# Designing a minibinder against a peptidase C1A papain C-terminal domain-containing protein

Target, a eukaryotic peptidase C1A papain C-terminal domain-containing protein: MLGRKKNQAPASGKAKTTDTFQLETEEDIQKAIMTDGPVEAGFTVYKSFMSYQSGVYERHWWKVWDTVEGGHAVKIVGWGVENDTEYWIIANSWSTQWGEDGFFRILRGKNECGIESQVFAGHAAVPSEKDVISEA

Starting minibinder: MSLPFSDELLQRLLRRLRRMEREKEDKTKPIIVKDDKGNEVTFSYEGALEVAEELLERRGVPFSQ

Structure prediction before any mutation:
Amino acid sequence: MLGRKKNQAPASGKAKTTDTFQLETEEDIQKAIMTDGPVEAGFTVYKSFMSYQSGVYERHWWKVWDTVEGGHAVKIVGWGVENDTEYWIIANSWSTQWGEDGFFRILRGKNECGIESQVFAGHAAVPSEKDVISEA
Amino acid sequence: MSLPFSDELLQRLLRRLRRMEREKEDKTKPIIVKDDKGNEVTFSYEGALEVAEELLERRGVPFSQ
């Protein structure tokens, strides 16, 4: 009689839990990008961002009419500097006609629109046995 | 107004990235390029590849060897 089933308690394996960790500093973000590739970041989208076309995007605190549209998750792919202005290079997922060919640059070093406080590294816990254990 | 990466710079970058893949170079090293104004820009390998391929594709520029 082999009807005994193992205890398949889903408590520990029921819902996938994303193994992500928040990056706390600009330097940690840069290190994570260089080590693991582009990182996911969330930021606050204001109305002025919807009309962004080119350049290094920056908000000014006195523009109280520039109200929040919402939050948005994007991918930081690199960084640079232009005329002493530090920036992140970000891949947006909207239109290829939007921004700088679907990308944008945003001020780096001042937590512009929260871009540096909602950065997460680590991949979602996506099992890819073939990729990880192809020679095991 | 415009991206600081000319089509020629992007094509050269893409060739560099493809050579790195063929020669199995270390892809964890930063990819550093100078933009059109001579300023330093840093990418990961994956970031540089995405930028070069997507921009050239979106601009209608062929990926030359």
């Amino acid at each position: 009689m082999l009807g005994r089933k193992k205890n398949q308690a889903p408590a520990s394996g029921k819902a996938k839990t994303t193994d992500t960790f928040q990056l706390e500093t600009e330097e940690d973000i840069q290190k994570a990008i260089m080590t693991d590739g582009p990182v996911e970041a969330g930021f606050t989208v204001y109305k002025s961002f919807m009309s962004y076309q080119s350049g290094v995007y920056e908000r000014h605190w006195w523009k109280v009419w520039d109200t929040v549209e919402g939050g948005h998750a994007v991918k930081i792919v690199g960084w640079g500097v232009e005329n002493d202005t530090e920036y992140w290079i970000i891949a947006n997922s909207w239109s290829t006609q939007w921004g700088e060919d679907g990308f944008f640059r945003i001020l780096r070093g001042k937590n512009e629109c929260g871009i540096e406080s909602q950065v997460f590294a680590g991949h979602a816990a996506v099992p890819s046995e073939k990729d990880v254990i192809s020679e095991a | 107004m415009s991206l600081p990466f000319s089509d020629e710079l992007l094509q050269r970058l893409l060739r560099r990235l493809r050579r790195m893949e063929r020669e199995k170079e270390d892809k964890t090293k930063p990819i550093i390029v100078k933009d059109d104004k001579g300023n330093e820009v840093t990418f990961s390998y994956e970031g540089a590849l995405e930028v070069a391929e997507e921009l050239l594709e979106r601009r209608g520029v062929p990926f030359s060897q």

All structures and binding outcomes here are computer predictions, not measurements.

## Round 1: Ile32Val

What does Ile32Val, in the binder's first strand, do?

Prediction: The substitution is tolerated, with no real change, and the starting design stays the template. Neither side chain keeps contact with the target, so losing a methyl group probably matters little.

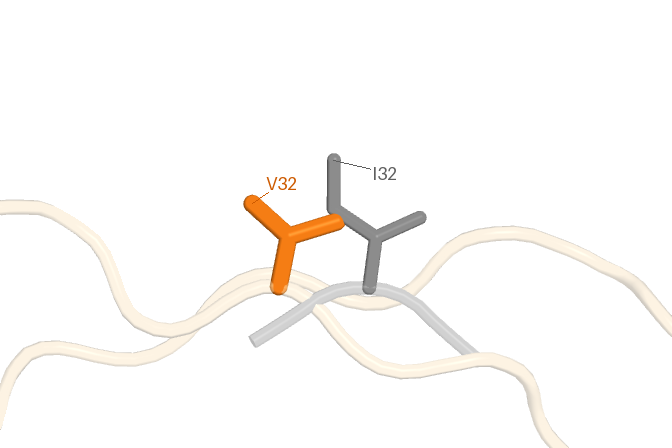
Ile32Val, with no target residue near enough to draw; close-ups show old side chains in gray, new ones in orange and target residues in blue. Throughout, dashed lines are the polar contacts of just the one model drawn; the discussion ignores those that don't recur across predictions.

## Round 2: Glu50Phe

How does Glu50Phe, in the binder's second helix, fare?

Prediction: Modelled affinity rises sharply, and this becomes the template. Glu50 forms a salt bridge with the target's Lys75, whereas the phenylalanine lies against target Val77, Ala91 and Phe103. Covering this nonpolar patch seems worth much more than the charge pair.

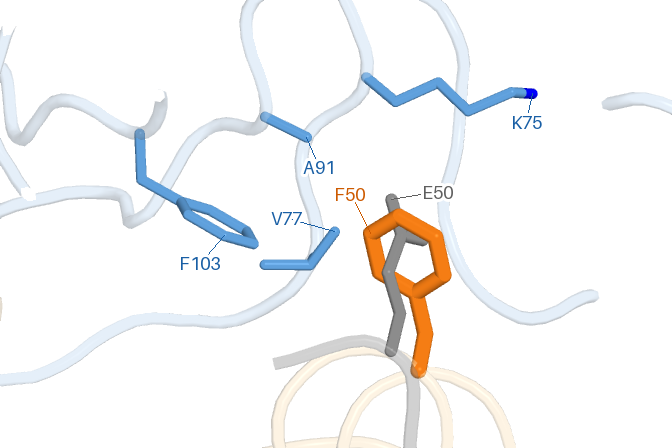
Glu50Phe with target Lys75, Val77, Ala91 and Phe103.

## Round 3: Leu55Ala/Arg59Lys

What follows from Leu55Ala/Arg59Lys, further along that helix?

Prediction: The pair is very damaging and is dropped. In the template, Leu55 rests against target Asp101 and Phe103, and Arg59 forms a salt bridge with Asp101. The variant cannot be placed reliably on the target, so its contacts are unknown, and either substitution could be responsible.

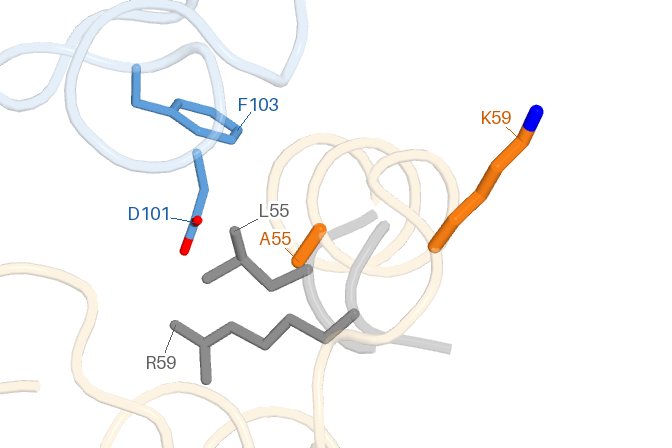
Leu55Ala/Arg59Lys with target Asp101 and Phe103.

## Round 4: Glu46Asp/Val51Phe

And Glu46Asp/Val51Phe, also in the second helix?

Prediction: Computed affinity increases, and both substitutions enter the template. Either acid at 46 only grazes target Gly37 and Pro38. Val51 touches target Val77 and Phe103, while Phe51 keeps Phe103 and reaches Ile89 instead. The binder's Arg58 also gains hydrogen bonds to the target backbone at Asn92 and Gly102. Better hydrophobic filling is plausible, though neither substitution is tested alone.

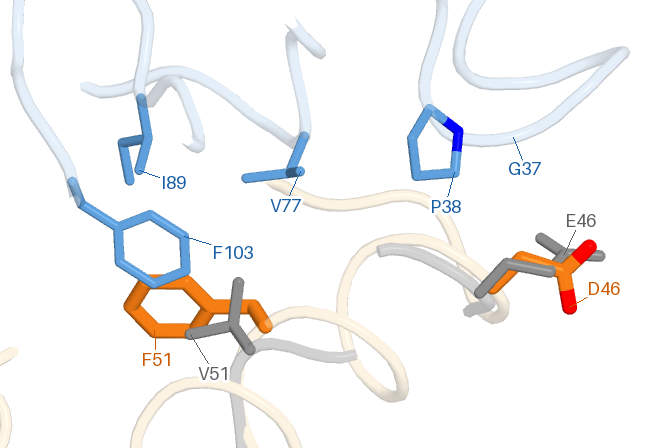
Glu46Asp/Val51Phe with target Gly37, Pro38, Val77, Ile89 and Phe103.

## Round 5: Leu3Arg/Phe43Leu

What about Leu3Arg/Phe43Leu, in the binder's N-terminal loop and second strand?

Prediction: The design is far less likely to bind, by the model, and the template stands. Arg3 trades leucine's contacts with target Glu100, Phe103 and Arg105 for a salt bridge to Asp101. Phe43 spans target Val77, Gly78 and Ile89, but leucine retains only Val77. The new charge pair apparently cannot repay the lost packing.

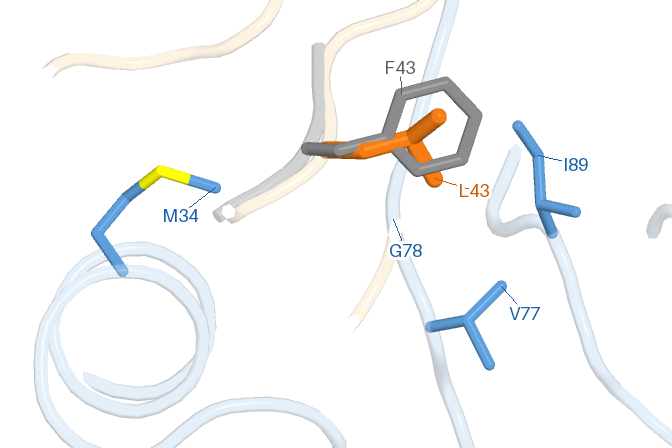
Phe43Leu with target Met34, Val77, Gly78 and Ile89.

## Round 6: Asp35Lys/Arg59Lys

How do lysines in the first strand and second helix, Asp35Lys/Arg59Lys, affect the design?

Prediction: Expected affinity falls steeply, so neither is kept. Position 35 only brushes target Tyr87 before and after, but nearby binder Lys37 loses its salt bridge to target Glu82. Lys59 still pairs with target Asp101, without arginine's additional packing. Arg59Lys now features in two large declines, which suggests, without proving, that arginine's broad, flat tip matters.

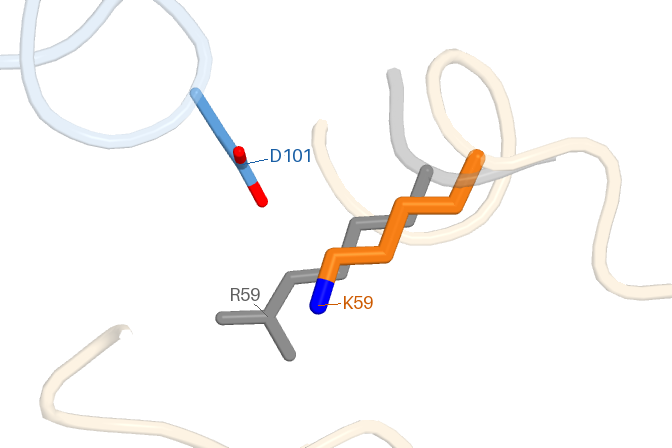
Arg59Lys with target Asp101.

## Round 7: Leu3Gln/Phe50Asp

What happens with Leu3Gln/Phe50Asp, which makes both positions polar?

Prediction: The combination is very harmful and is discarded. Gln3 keeps target Glu100 but loses Phe103 and Arg105. Asp50 forms a salt bridge with target Lys75, as the original glutamate did, and gives up Val77 and Ala91. This fits round 2's preference for a ring over an acid, although Gln3 may contribute.

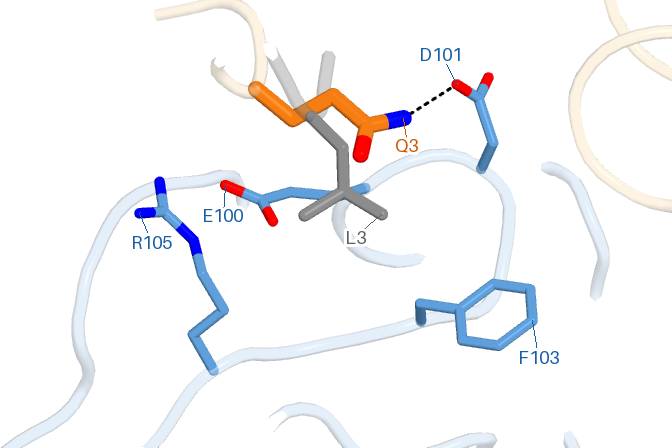
Leu3Gln with target Glu100, Asp101, Phe103 and Arg105.

## Round 8: Asp35Met/Lys37Arg

What does Asp35Met/Lys37Arg do in the first strand and the loop after it?

Prediction: Modelled affinity decreases, and the template is unchanged. Met35 loses aspartate's faint contact with target Tyr87, and Arg37, though still positive, lacks lysine's salt bridge to target Glu82. That bridge also vanishes in round 6, so Asp35 may help position Lys37.

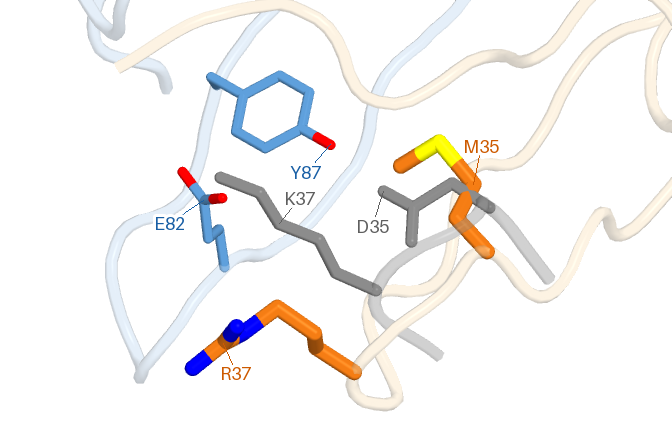
Asp35Met/Lys37Arg with target Glu82 and Tyr87.

## Round 9: Gly47Tyr

How does the second helix respond to Gly47Tyr?

Prediction: Computed affinity drops a long way, and glycine stays. Gly47 only skims target Pro38 and Val77, while tyrosine presses against both and against Ile33. However, the binder's Ser44, Phe50 and Phe51 lose target Ile33, Lys75 and Ile89, respectively. The ring probably nudges the helix out of its seat.

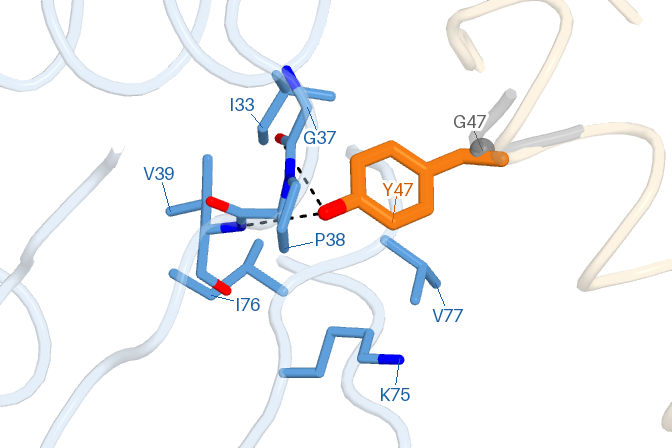
Gly47Tyr with target residues including Ile33, Pro38, Lys75 and Val77.

## Round 10: Phe43Val/Phe51Val

What comes of two smaller side chains, Phe43Val/Phe51Val?

Prediction: The pair is highly damaging and is set aside. Val43 hardly reaches the target, and Val51 keeps only target Phe103, so both lose Ile89. Binder Phe50 also slips off target Lys75 and Val77. Valines seem too short to fill this hydrophobic surface together.

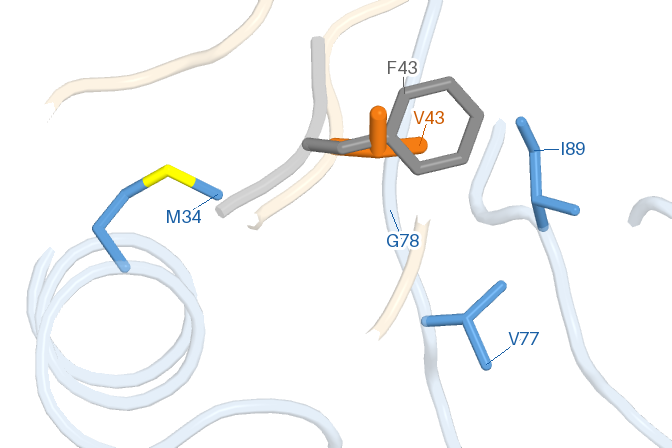
Phe43Val with target Met34, Val77, Gly78 and Ile89.

## Round 11: Ser2Arg/Glu40Ile

What about Ser2Arg/Glu40Ile, in the N-terminal loop and second strand?

Prediction: The pair is harmless but brings no gain, so the template stays. Both original residues lie at the fringe of the interface. Arg2 now leans on target Asp101, and Ile40 makes a backbone hydrogen bond with target Val81. Glutamate makes that same bond in rounds 6 and 8, so it does not require isoleucine.

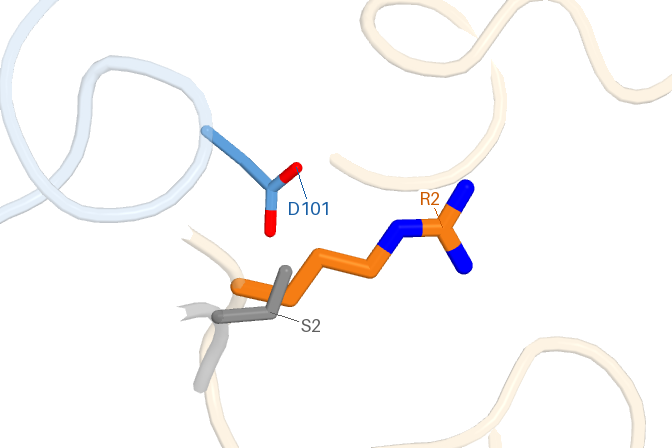
Ser2Arg with target Asp101.

## Round 12: Gly47Trp

How does a different ring, Gly47Trp, fare?

Prediction: Binding becomes much less likely, by the model, and the substitution is dropped. Tryptophan reaches target Ile33, Lys75 and Val77, but binder Phe50 loses Lys75, Val77 and Ala91. Binder Asp46 also comes near the like-charged target Asp36. As with tyrosine, bulk here appears to displace more useful contacts.

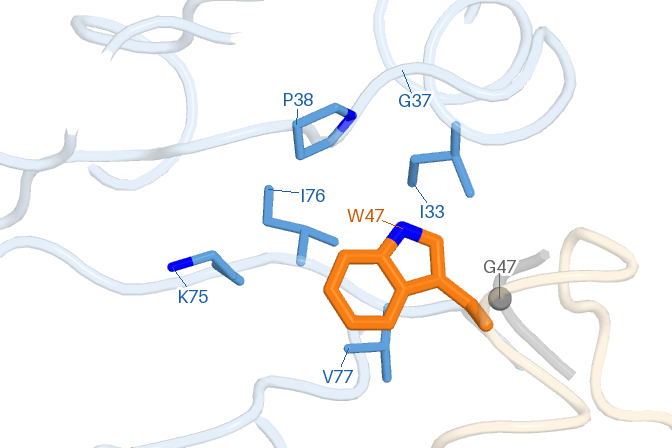
Gly47Trp with target residues including Ile33, Pro38, Lys75 and Val77.

## Round 13: Phe43His/Glu54Phe

What results from Phe43His/Glu54Phe, in the second strand and second helix?

Prediction: Expected affinity falls heavily, and neither is carried forward. His43 keeps target Val77 and Gly78 and hydrogen-bonds to the Val77 backbone, but loses Ile89. Phe54 touches target Phe103, as glutamate already does. A smaller, polar ring may suit the site at 43 poorly, though the two effects cannot be separated.

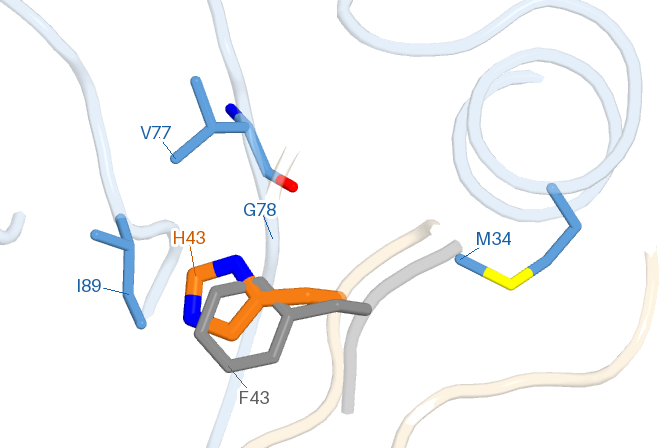
Phe43His with target Met34, Val77, Gly78 and Ile89.

## Round 14: Asn39Tyr/Leu55Val

And Asn39Tyr/Leu55Val, in the same strand and helix?

Prediction: The pair is advantageous and gives a new template. Asn39 only brushes target Val81 and Glu82, whereas the longer tyrosine lies against Glu82 and Asn83 and hydrogen-bonds to Asn83. Val55 preserves leucine's contacts with target Asp101 and Phe103. Binder Met1 and Leu3 gain backbone hydrogen bonds to target Gly99 and Asp101, respectively. Tyrosine's reach may help, but the credit belongs to the pair.

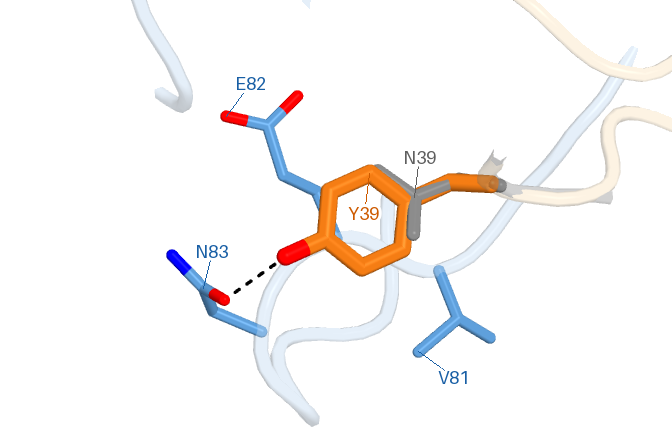
Asn39Tyr with target Val81, Glu82 and Asn83.

## Round 15: Leu3Ile/Lys27Phe

What do two loop substitutions, Leu3Ile/Lys27Phe, bring?

Prediction: Modelled affinity is about level, and the template is retained. Ile3 loses target Phe103 but keeps Glu100 and the backbone hydrogen bond to Asp101, so the Phe103 contact seems dispensable here. Neither residue at 27 steadily touches the target.

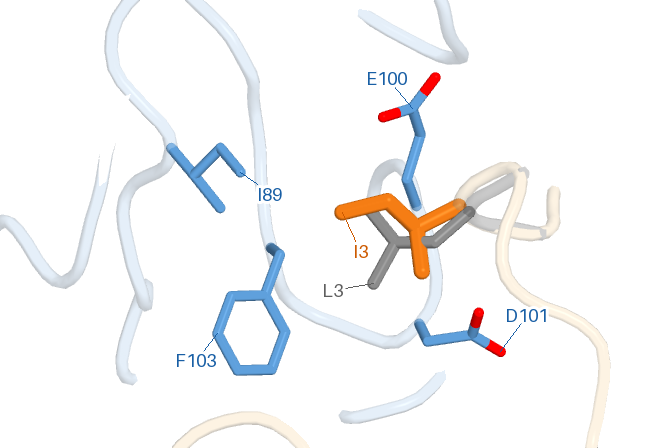
Leu3Ile with target Ile89, Glu100, Asp101 and Phe103.

## Round 16: Phe43Leu/Glu54Asp

How does Phe43Leu/Glu54Asp, in the second strand and second helix, turn out?

Prediction: Computed affinity decreases, and the template holds. Asp54 keeps glutamate's contact with target Phe103. Leu43 again loses target Gly78 and Ile89, and binder Phe51 leaves Ile89 too. Every replacement of Phe43 loses Ile89 and accompanies a decline, which suggests this ring matters, though it never changes alone.

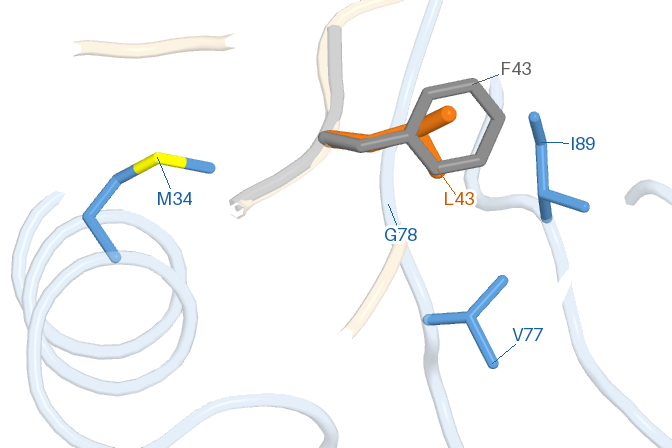
Phe43Leu with target Met34, Val77, Gly78 and Ile89.

## The final design

The best design, from round 14, carries Asn39Tyr/Glu46Asp/Glu50Phe/Val51Phe/Leu55Val. It is predicted to bind far better than the start, with a confidently modelled interface.

Final sequence: MSLPFSDELLQRLLRRLRRMEREKEDKTKPIIVKDDKGYEVTFSYDGALFFAEEVLERRGVPFSQ

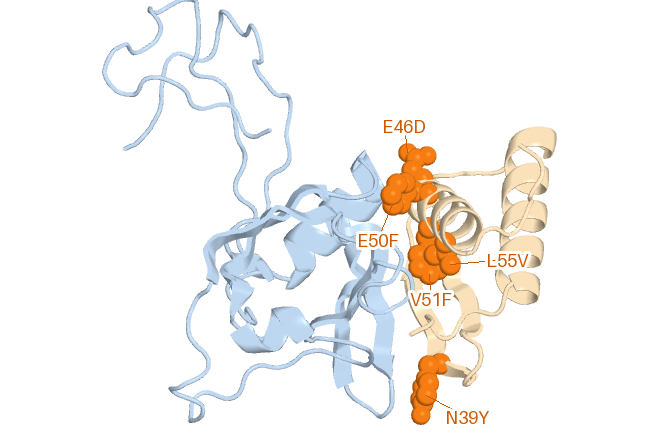
The final complex, with the target pale blue, the binder pale orange and side chains that differ from the start as orange spheres.

## What the target wants

The predictions favor phenylalanines at binder positions 43, 50 and 51, covering the target's hydrophobic patch of Val77, Ile89, Ala91 and Phe103. The evidence is clearest at 50, where the substitution is tested alone. Beside these rings, they favor glycine at 47.

Around the target's Asp101, the favored binder has Arg59 for a salt bridge, Arg58 for hydrogen bonds to the target backbone, and aliphatic residues such as Val55 and Leu3 or Ile3. Near the target's Glu82 and Asn83, it has Lys37 and Tyr39, with Asp35 retained. Binder Thr42 pairs its backbone with target Trp79, though it is never varied. Binder positions 2, 27, 32 and 40 tolerate the substitutions tried.

The predictions argue against large rings at 47 and acids at 50. Less firmly, since these substitutions come in pairs, they disfavor smaller or polar residues at 43, polar residues at 3, lysine at 59, and alanine at 55. An added salt bridge or contact is best avoided when it costs the central hydrophobic packing.